Mutating a minibinder against a bacterial cupin

A tryptophan in a loop near the end of the chain is the most distinctive residue of this site on the target, a bacterial cupin type-2 domain-containing protein. The binder is a helical miniprotein of 63 residues. Every structure and outcome here reflects how a prediction model sees the interface, and none comes from a lab experiment.

Target sequence: MKINHSSHEANRTEMEASMFHVIPRSEQKQSPNRTILFEGGRYGAPISLFLMDAEPGQGPALHVHPYPETWIVHSGEAEFTVGEQTIKGEAGDIIVVDPETPHRFVNTGTTRLEMTCIHASDHVIQTWL

Starting binder: NEELEEFFEGLSEEELVEAAYELAEKAAEGDKEAKEIYFIFMKFVQKHGIENEELQFLSLGFF

Here is the predicted structure of the unmutated complex.
Amino acid sequence: MKINHSSHEANRTEMEASMFHVIPRSEQKQSPNRTILFEGGRYGAPISLFLMDAEPGQGPALHVHPYPETWIVHSGEAEFTVGEQTIKGEAGDIIVVDPETPHRFVNTGTTRLEMTCIHASDHVIQTWL
Amino acid sequence: NEELEEFFEGLSEEELVEAAYELAEKAAEGDKEAKEIYFIFMKFVQKHGIENEELQFLSLGFF
Repeated sequence: MKINHSSHEANRTEMEASMFHVIPRSEQKQSPNRTILFEGGRYGAPISLFLMDAEPGQGPALHVHPYPETWIVHSGEAEFTVGEQTIKGEAGDIIVVDPETPHRFVNTGTTRLEMTCIHASDHVIQTWL
Repeated sequence: NEELEEFFEGLSEEELVEAAYELAEKAAEGDKEAKEIYFIFMKFVQKHGIENEELQFLSLGFF
């Protein structure tokens, strides 16, 4: 205890105003299907993330956002539906979807699909179609 | 499905959370019927403006 006479509450306030944040895995919000959600608004960050770990045949239903979304495929392969087009994607691909564009994807491979979905918003806004 | 929407309307928020976790687990195991029911649940939460934070998170579904 190196600050025996320092205010405990002053230390908490100083930690909340730190120049960076670390979000340990144990504090990350994970869905039952292993998807991790990060919404940057709490930290003053203007993006939100889904960290996807999808089994073959898994993927979101058709939906839209009022902001662009960027997909980064880390491993596996997927079929992306963007508007009326179908795009195959694989590890190393980066795909950008414009605002208000209907989209979905599905793991069409035989291994897990690992992707990061970047939302240009500090919280997730989506409408299922 | 109108019948499923009426069923969800009859549940408390705690019951909805429990049902959602059970459906999500079955859907993750490949149960096709559970996947369809879970999608109806997701639309139900968004349609009815449910503010419960856990239900909001669960309504973001299978990304």

At the start, the binder's second helix lies against target Pro32, Asn33 and Gln58, and its third helix gathers around target Trp128. Its fourth helix reaches target strand residues Leu37 and Phe50. Each round mutates the baseline, the best binder so far, and is judged against it.

Round 1 is p.Lys43Trp + p.Phe57Thr. Binder Lys43 rests on target Trp128, while Phe57 covers target Lys29, Gln30, Ser31 and Leu37. Per the model, the pair probably lowers affinity. Trp43 finds no lasting partner and Thr57 keeps only target Leu37, so lost packing at either position could be responsible.

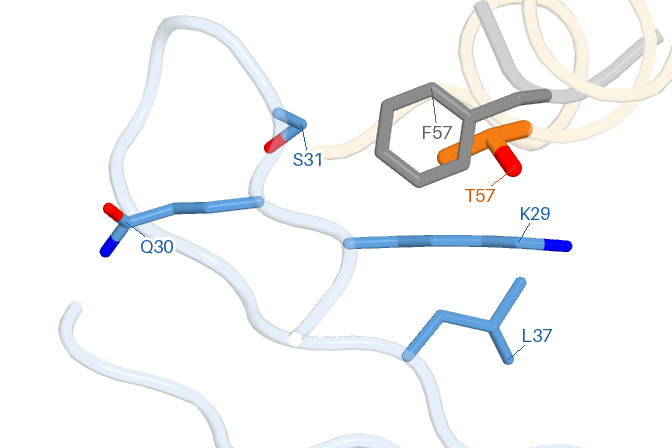
Binder p.Phe57Thr, old side chain gray and new orange, with target Lys29, Gln30, Ser31 and Leu37 in blue. These views use one predicted model apiece and draw its polar contacts as dashes; the text follows the consensus of the predictions, so the two can differ.

Round 2 is p.Leu60Tyr + p.Phe62His. Binder Leu60 sits against target Phe50, Val124 and Gln126, and Phe62 grazes target Asn33, Met52 and Pro60. The variant's predicted grip is about as tight as before. Tyr60 trades target Gln126 for Leu37, while His62 settles against target Thr35, Phe50, Met52 and Pro60. These added contacts bring no evident benefit.

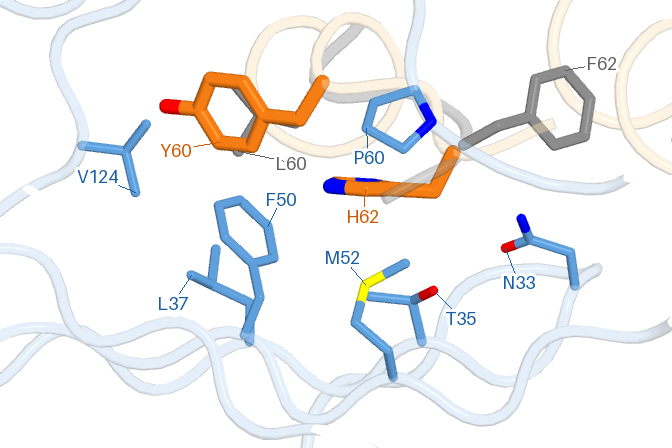
Binder p.Leu60Tyr + p.Phe62His with target Asn33, Thr35, Leu37, Phe50, Met52, Pro60 and Val124.

Round 3 is p.Lys43Met + p.Glu53Val. Binder Lys43 lies on target Trp128, and Glu53 has no regular partner. Introducing the pair is predicted to lower affinity sharply. The model can no longer place the binder reliably. Removing two charges may disturb the helices, but no contacts are available to confirm this.

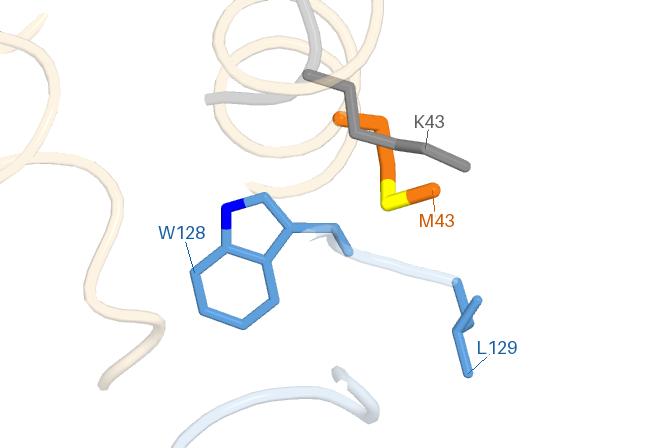
Binder p.Lys43Met beside target Trp128 and Leu129.

Round 4 is p.Leu58Tyr + p.Phe63Trp. Binder Leu58 brushes target Pro32, and Phe63 brushes target Asn33 and Pro60. Per the model, affinity probably stays about the same. Both larger rings still make only glancing contact, suggesting that their extra surface goes unburied.

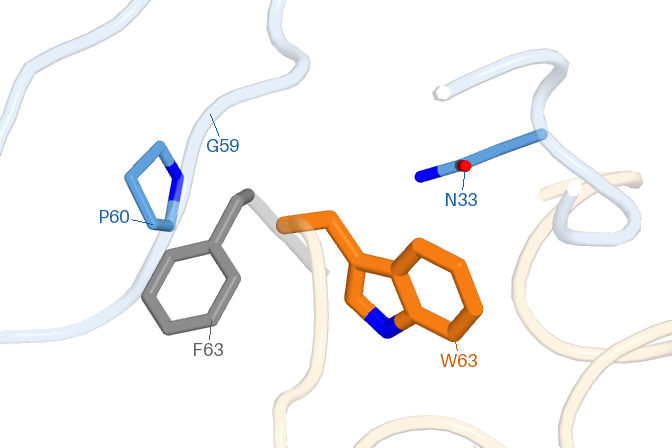
Binder p.Phe63Trp near target Asn33, Gly59 and Pro60, with the old binder overlaid on the new pose.

Round 5 is p.Phe57Trp + p.Leu60His, changing the binder residues over target Leu37 and Phe50, respectively. The modelled grip is no tighter or looser than before. Trp57 keeps the phenylalanine's partners, His60 meets target Leu37, Phe50 and Val124, and binder Glu54 gains a salt bridge to target Lys29. Another aromatic ring seems acceptable at position 57.

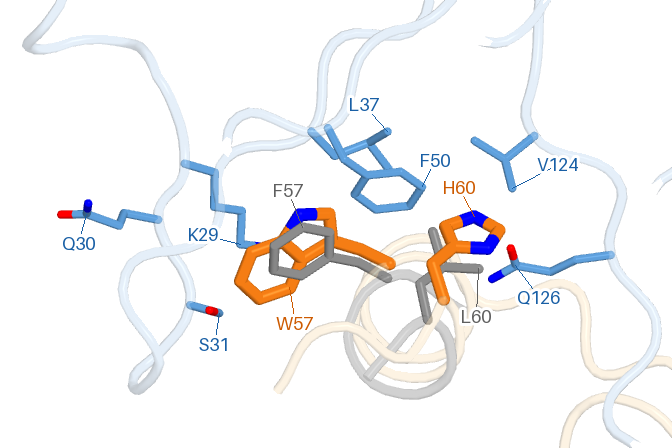
Binder p.Phe57Trp + p.Leu60His with target Lys29, Gln30, Ser31, Leu37, Phe50, Val124 and Gln126.

Round 6 is p.Phe39Trp + p.Phe57Gly. Binder Phe39 touches target Ala61 and Trp128, and Phe57 covers the patch around target Leu37. Introducing these mutations is expected to lower affinity. The binder's placement becomes uncertain. Glycine removes the ring and tends to destabilize helices, though crowding by Trp39 could also contribute.

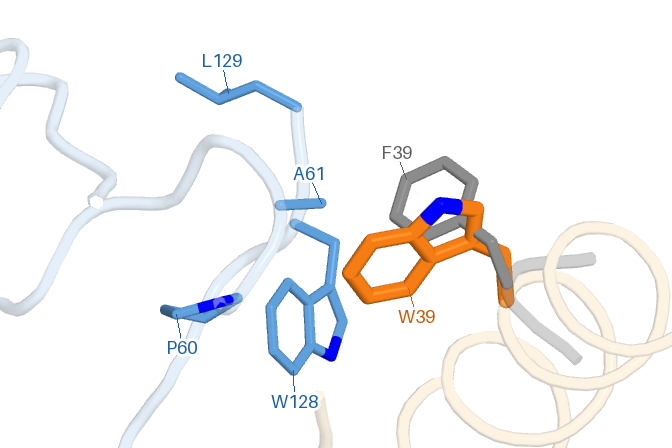
Binder p.Phe39Trp with target Pro60, Ala61, Trp128 and Leu129.

Round 7 is p.Met42Arg + p.Phe57Ala, replacing a methionine against target Trp128 along with the same phenylalanine. Per the model, this probably lowers affinity greatly. No dependable arrangement emerges. Alanine is likely too small to cover the patch, and arginine may be costly to bury.

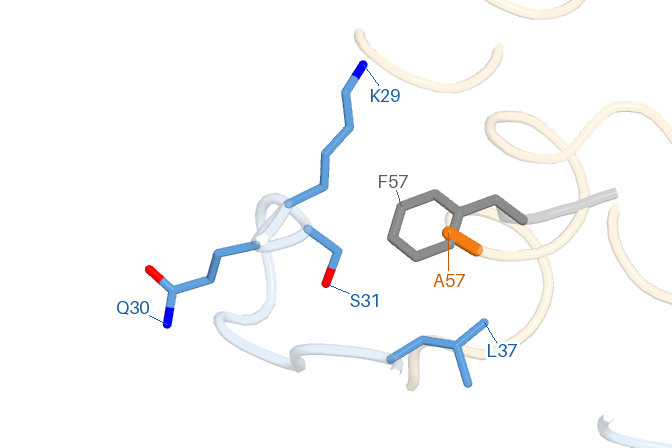
Binder p.Phe57Ala with target Lys29, Gln30, Ser31 and Leu37.

Round 8 is p.Gln46Trp + p.Phe57Leu. Binder Gln46 leans on target Trp128, and Phe57 spans target Lys29 and Leu37. The predicted grip is looser than before. The docking is again unresolved. Leucine may be a poor substitute for a flat ring, or Trp46 may not fit.

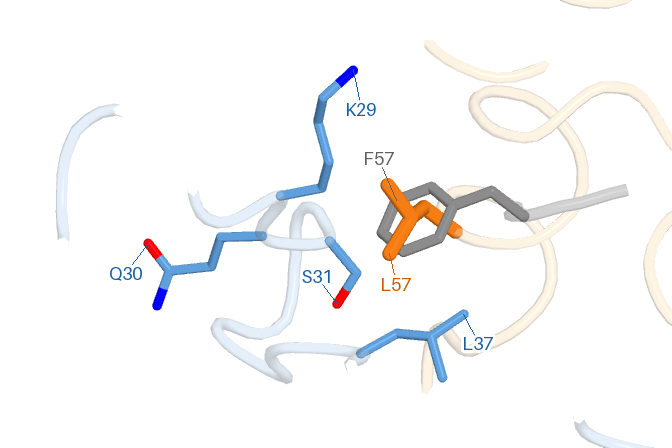
Binder p.Phe57Leu with target Lys29, Gln30, Ser31 and Leu37.

Round 9 is p.Phe7Tyr + p.Phe63Gln. Binder Phe7 has no consistent target contact, and Phe63 skims target Asn33 and Pro60. Introducing both leaves computed affinity about level. Tyr7 remains unengaged, while Gln63 lies against target Met52 and Gly59. The binder's terminal residue apparently need not be aromatic.

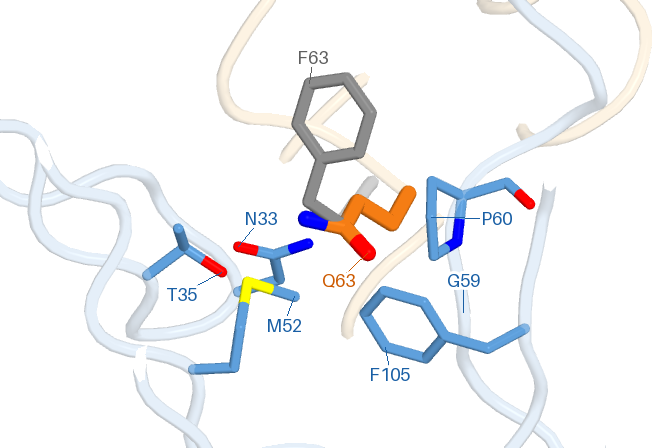
Binder p.Phe63Gln near target Asn33, Thr35, Met52, Gly59, Pro60 and Phe105, with the old binder overlaid on the new pose.

Round 10 is p.Gln46His + p.Leu60Trp. Binder Gln46 contacts target Trp128, and Leu60 contacts target Phe50, Val124 and Gln126. Per the model, the pair probably lowers affinity. Both replacements keep those partners, His46 adds a hydrogen bond to target Trp128, and binder Glu54 pairs with target Lys29. The contacts do not explain the decline.

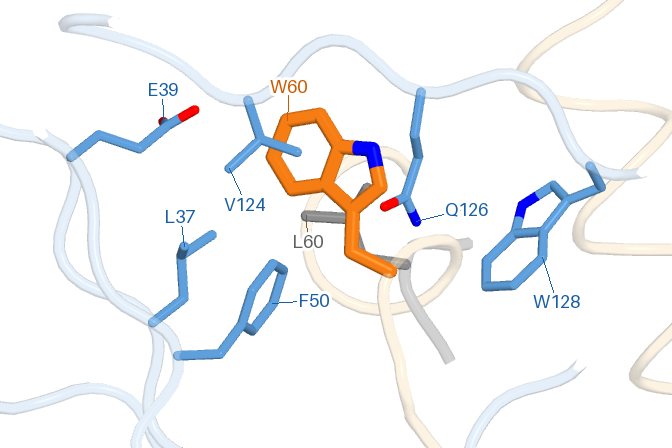
Binder p.Leu60Trp with target Leu37, Glu39, Phe50, Val124, Gln126 and Trp128.

Round 11 is p.Leu60Lys + p.Phe63Gln. Binder Leu60 occupies the surface by target Phe50 and Val124, and Phe63 lightly meets target Asn33 and Pro60. The predicted grip is tighter than before, and this variant becomes the baseline. Lys60 keeps target Val124 and forms a salt bridge with target Glu39, while Gln63 makes only light contacts. Lysine plausibly suits a hydrophobic patch bordered by an acid, offering a hydrocarbon stem and a positive tip, although it is never tested alone. Binder Glu54 also pairs with target Lys29, as it does without benefit in rounds 5 and 10.

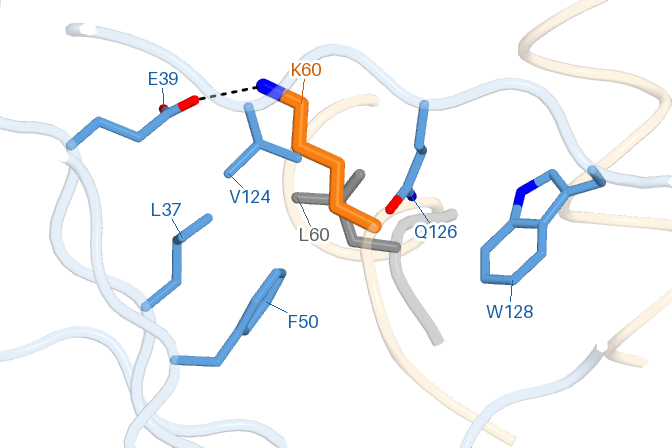
Binder p.Leu60Lys with target Leu37, Glu39, Phe50, Val124, Gln126 and Trp128.

Round 12 is p.Met42Gln + p.Phe57Tyr. Binder Met42 adjoins target Trp128, and Phe57 still covers the target's Leu37 patch. Introducing the pair roughly preserves predicted affinity, and the baseline stands. Gln42 stays on the tryptophan, while Tyr57 keeps target Lys29 and Leu37 and hydrogen-bonds to the backbone of target Ser31. Gains and losses elsewhere may cancel.

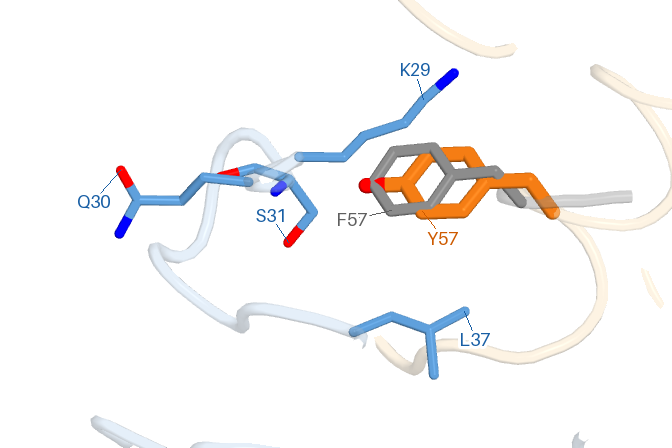
Binder p.Phe57Tyr with target Lys29, Gln30, Ser31 and Leu37.

Round 13 is p.Ser59Ile + p.Gly61Thr. Binder Ser59 makes a backbone hydrogen bond to target Trp128, which Gly61 scarcely reaches. Per the model, the pair probably boosts affinity, and both mutations join the baseline. Ile59 loses that bond, but Thr61 nestles against target Ser31, Thr35 and Phe50, with a backbone hydrogen bond to target Asn33. Binder Leu58 also gains packing against target Pro32. Filling the space left by glycine is a plausible reason, though Ile59 may help reposition the segment.

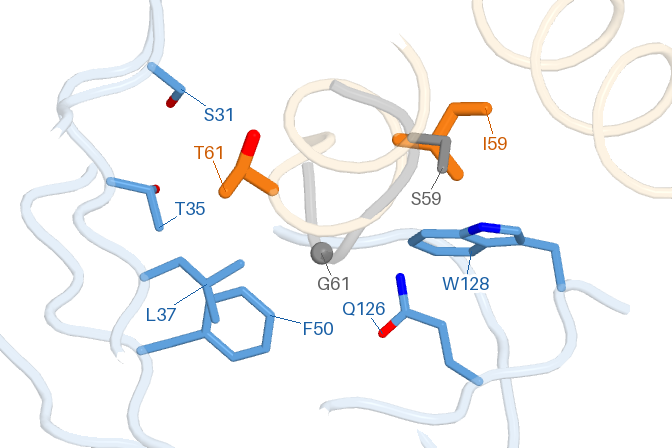
Binder p.Ser59Ile + p.Gly61Thr with target Ser31, Thr35, Leu37, Phe50, Gln126 and Trp128.

Round 14 is p.Ala24Leu + p.Gln63Tyr. Binder Ala24 sits on target Pro32, while Gln63 now contacts target Asn33, Met52 and Gly59 and hydrogen-bonds to target Thr35. The modelled grip is looser than before. Tyr63 adds target Pro60 but loses the hydrogen bond. Leu24 stays on the proline, yet binder Glu25 and Ala28 lose contacts, suggesting that its bulk pushes the second helix away.

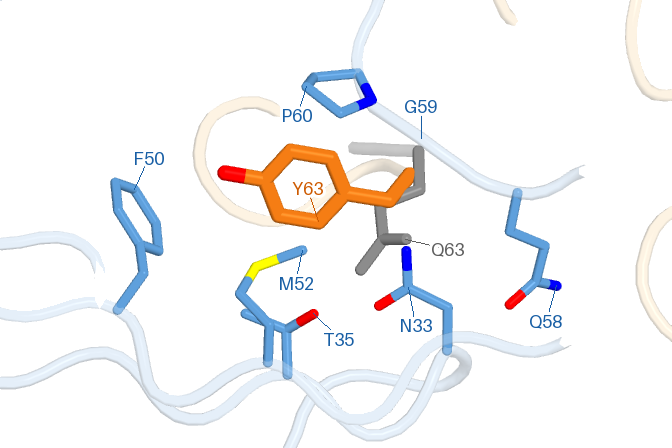
Binder p.Gln63Tyr with target Asn33, Thr35, Phe50, Met52, Gln58, Gly59 and Pro60.

Round 15 is p.Ile59Thr + p.Thr61His. Binder Ile59 grazes target Gln126 and Trp128, and Thr61 lies among target Ser31, Thr35 and Phe50. Introducing the pair is predicted to lower affinity substantially. Thr59 gains backbone hydrogen bonds and His61 adds target Leu37. However, binder Phe57, Leu58 and Gln63 lose their respective links to target Gln30, Pro32 and Thr35. The larger histidine may be displacing its neighbours.

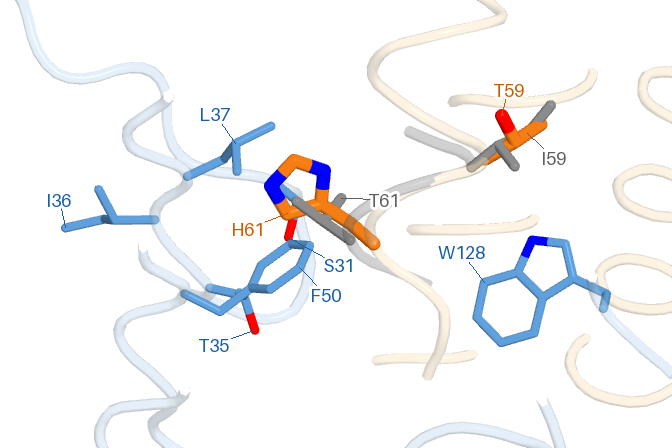
Binder p.Ile59Thr + p.Thr61His with target Ser31, Thr35, Ile36, Leu37, Phe50 and Trp128.

Round 16 is p.Asn52Glu + p.Phe62Ala. Both are binder loop positions: Asn52 has no stable partner, and Phe62 now rests on target Trp128. Per the model, the pair probably boosts affinity greatly, and it is carried forward. Glu52 stays unengaged and Ala62 makes only faint contact. Elsewhere, binder Gln46 settles onto target Trp128, binder Ala27 gains a backbone hydrogen bond to target Gln58, and binder Gln63 hydrogen-bonds to target Asn33 while leaving target Met52. Removing the ring may let the binder seat better, though the added charge could also matter.

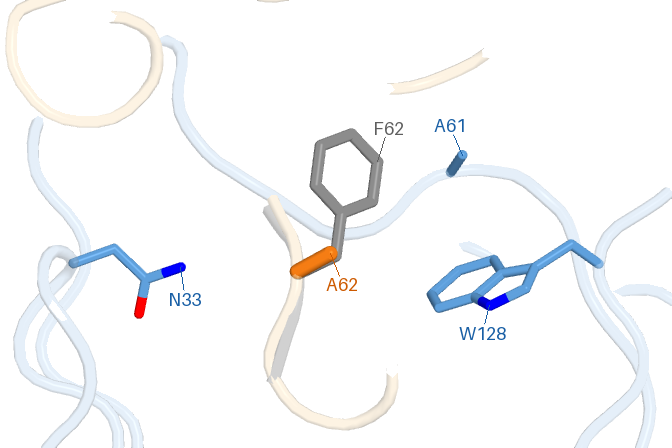
Binder p.Phe62Ala with target Asn33, Ala61 and Trp128.

Round 17 is p.Lys26Arg + p.His48Asn, at binder positions with no persistent target contact. The predicted grip is essentially unchanged, and the baseline stands. Neither new side chain engages the target, which likely explains the indifference.

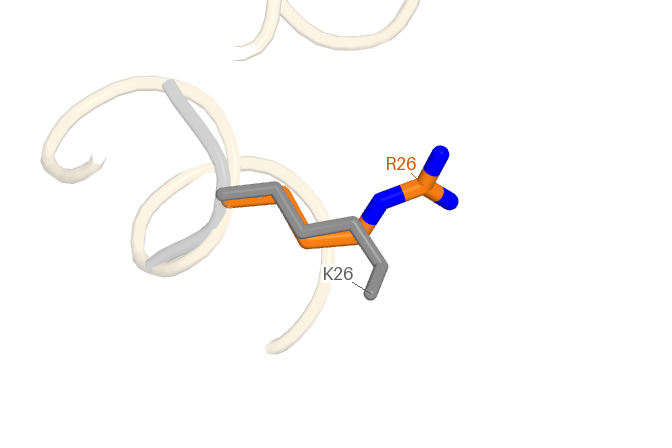
Binder p.Lys26Arg, with no target residue close enough to draw.

The best design is the baseline from round 16, predicted to bind far better than the start. It carries p.Asn52Glu + p.Ser59Ile + p.Leu60Lys + p.Gly61Thr + p.Phe62Ala + p.Phe63Gln.

Final binder: NEELEEFFEGLSEEELVEAAYELAEKAAEGDKEAKEIYFIFMKFVQKHGIEEEELQFLIKTAQ

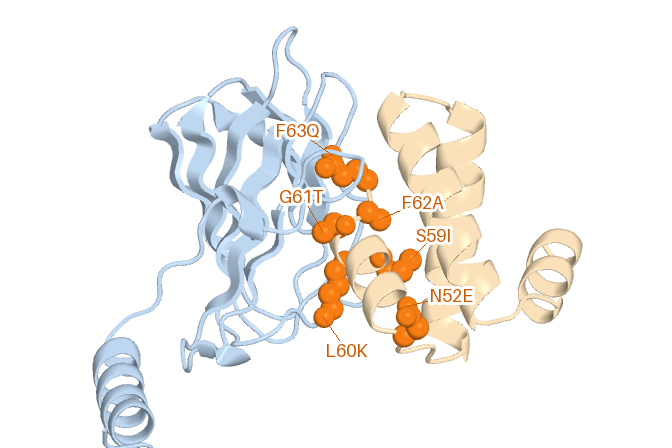
The final complex, target pale blue and binder pale orange, with side chains that differ from the start as orange spheres.

The predictions favor an interface carried largely by the binder's fourth helix and tail, although paired mutations make each preference an inference. Position 57 suits an aromatic ring over target Lys29 and Leu37. Position 60 suits a lysine reaching target Glu39, position 61 a compact threonine against target Thr35 and Phe50, and position 63 a glutamine hydrogen-bonding to target Asn33 and Thr35. A small residue at 62 is favored together with glutamate at 52. Binder Met42, Lys43 and Gln46 supply long, flexible side chains around target Trp128, while small binder Ala24 and Ala28 fit closely against target Pro32 and Asn33.

The predictions argue against non-aromatic residues at binder position 57, added bulk at 24, rings at 46 or 61, and hydrophobic replacements for Lys43. They favor side chains that leave neighbouring contacts intact over those that simply add surface.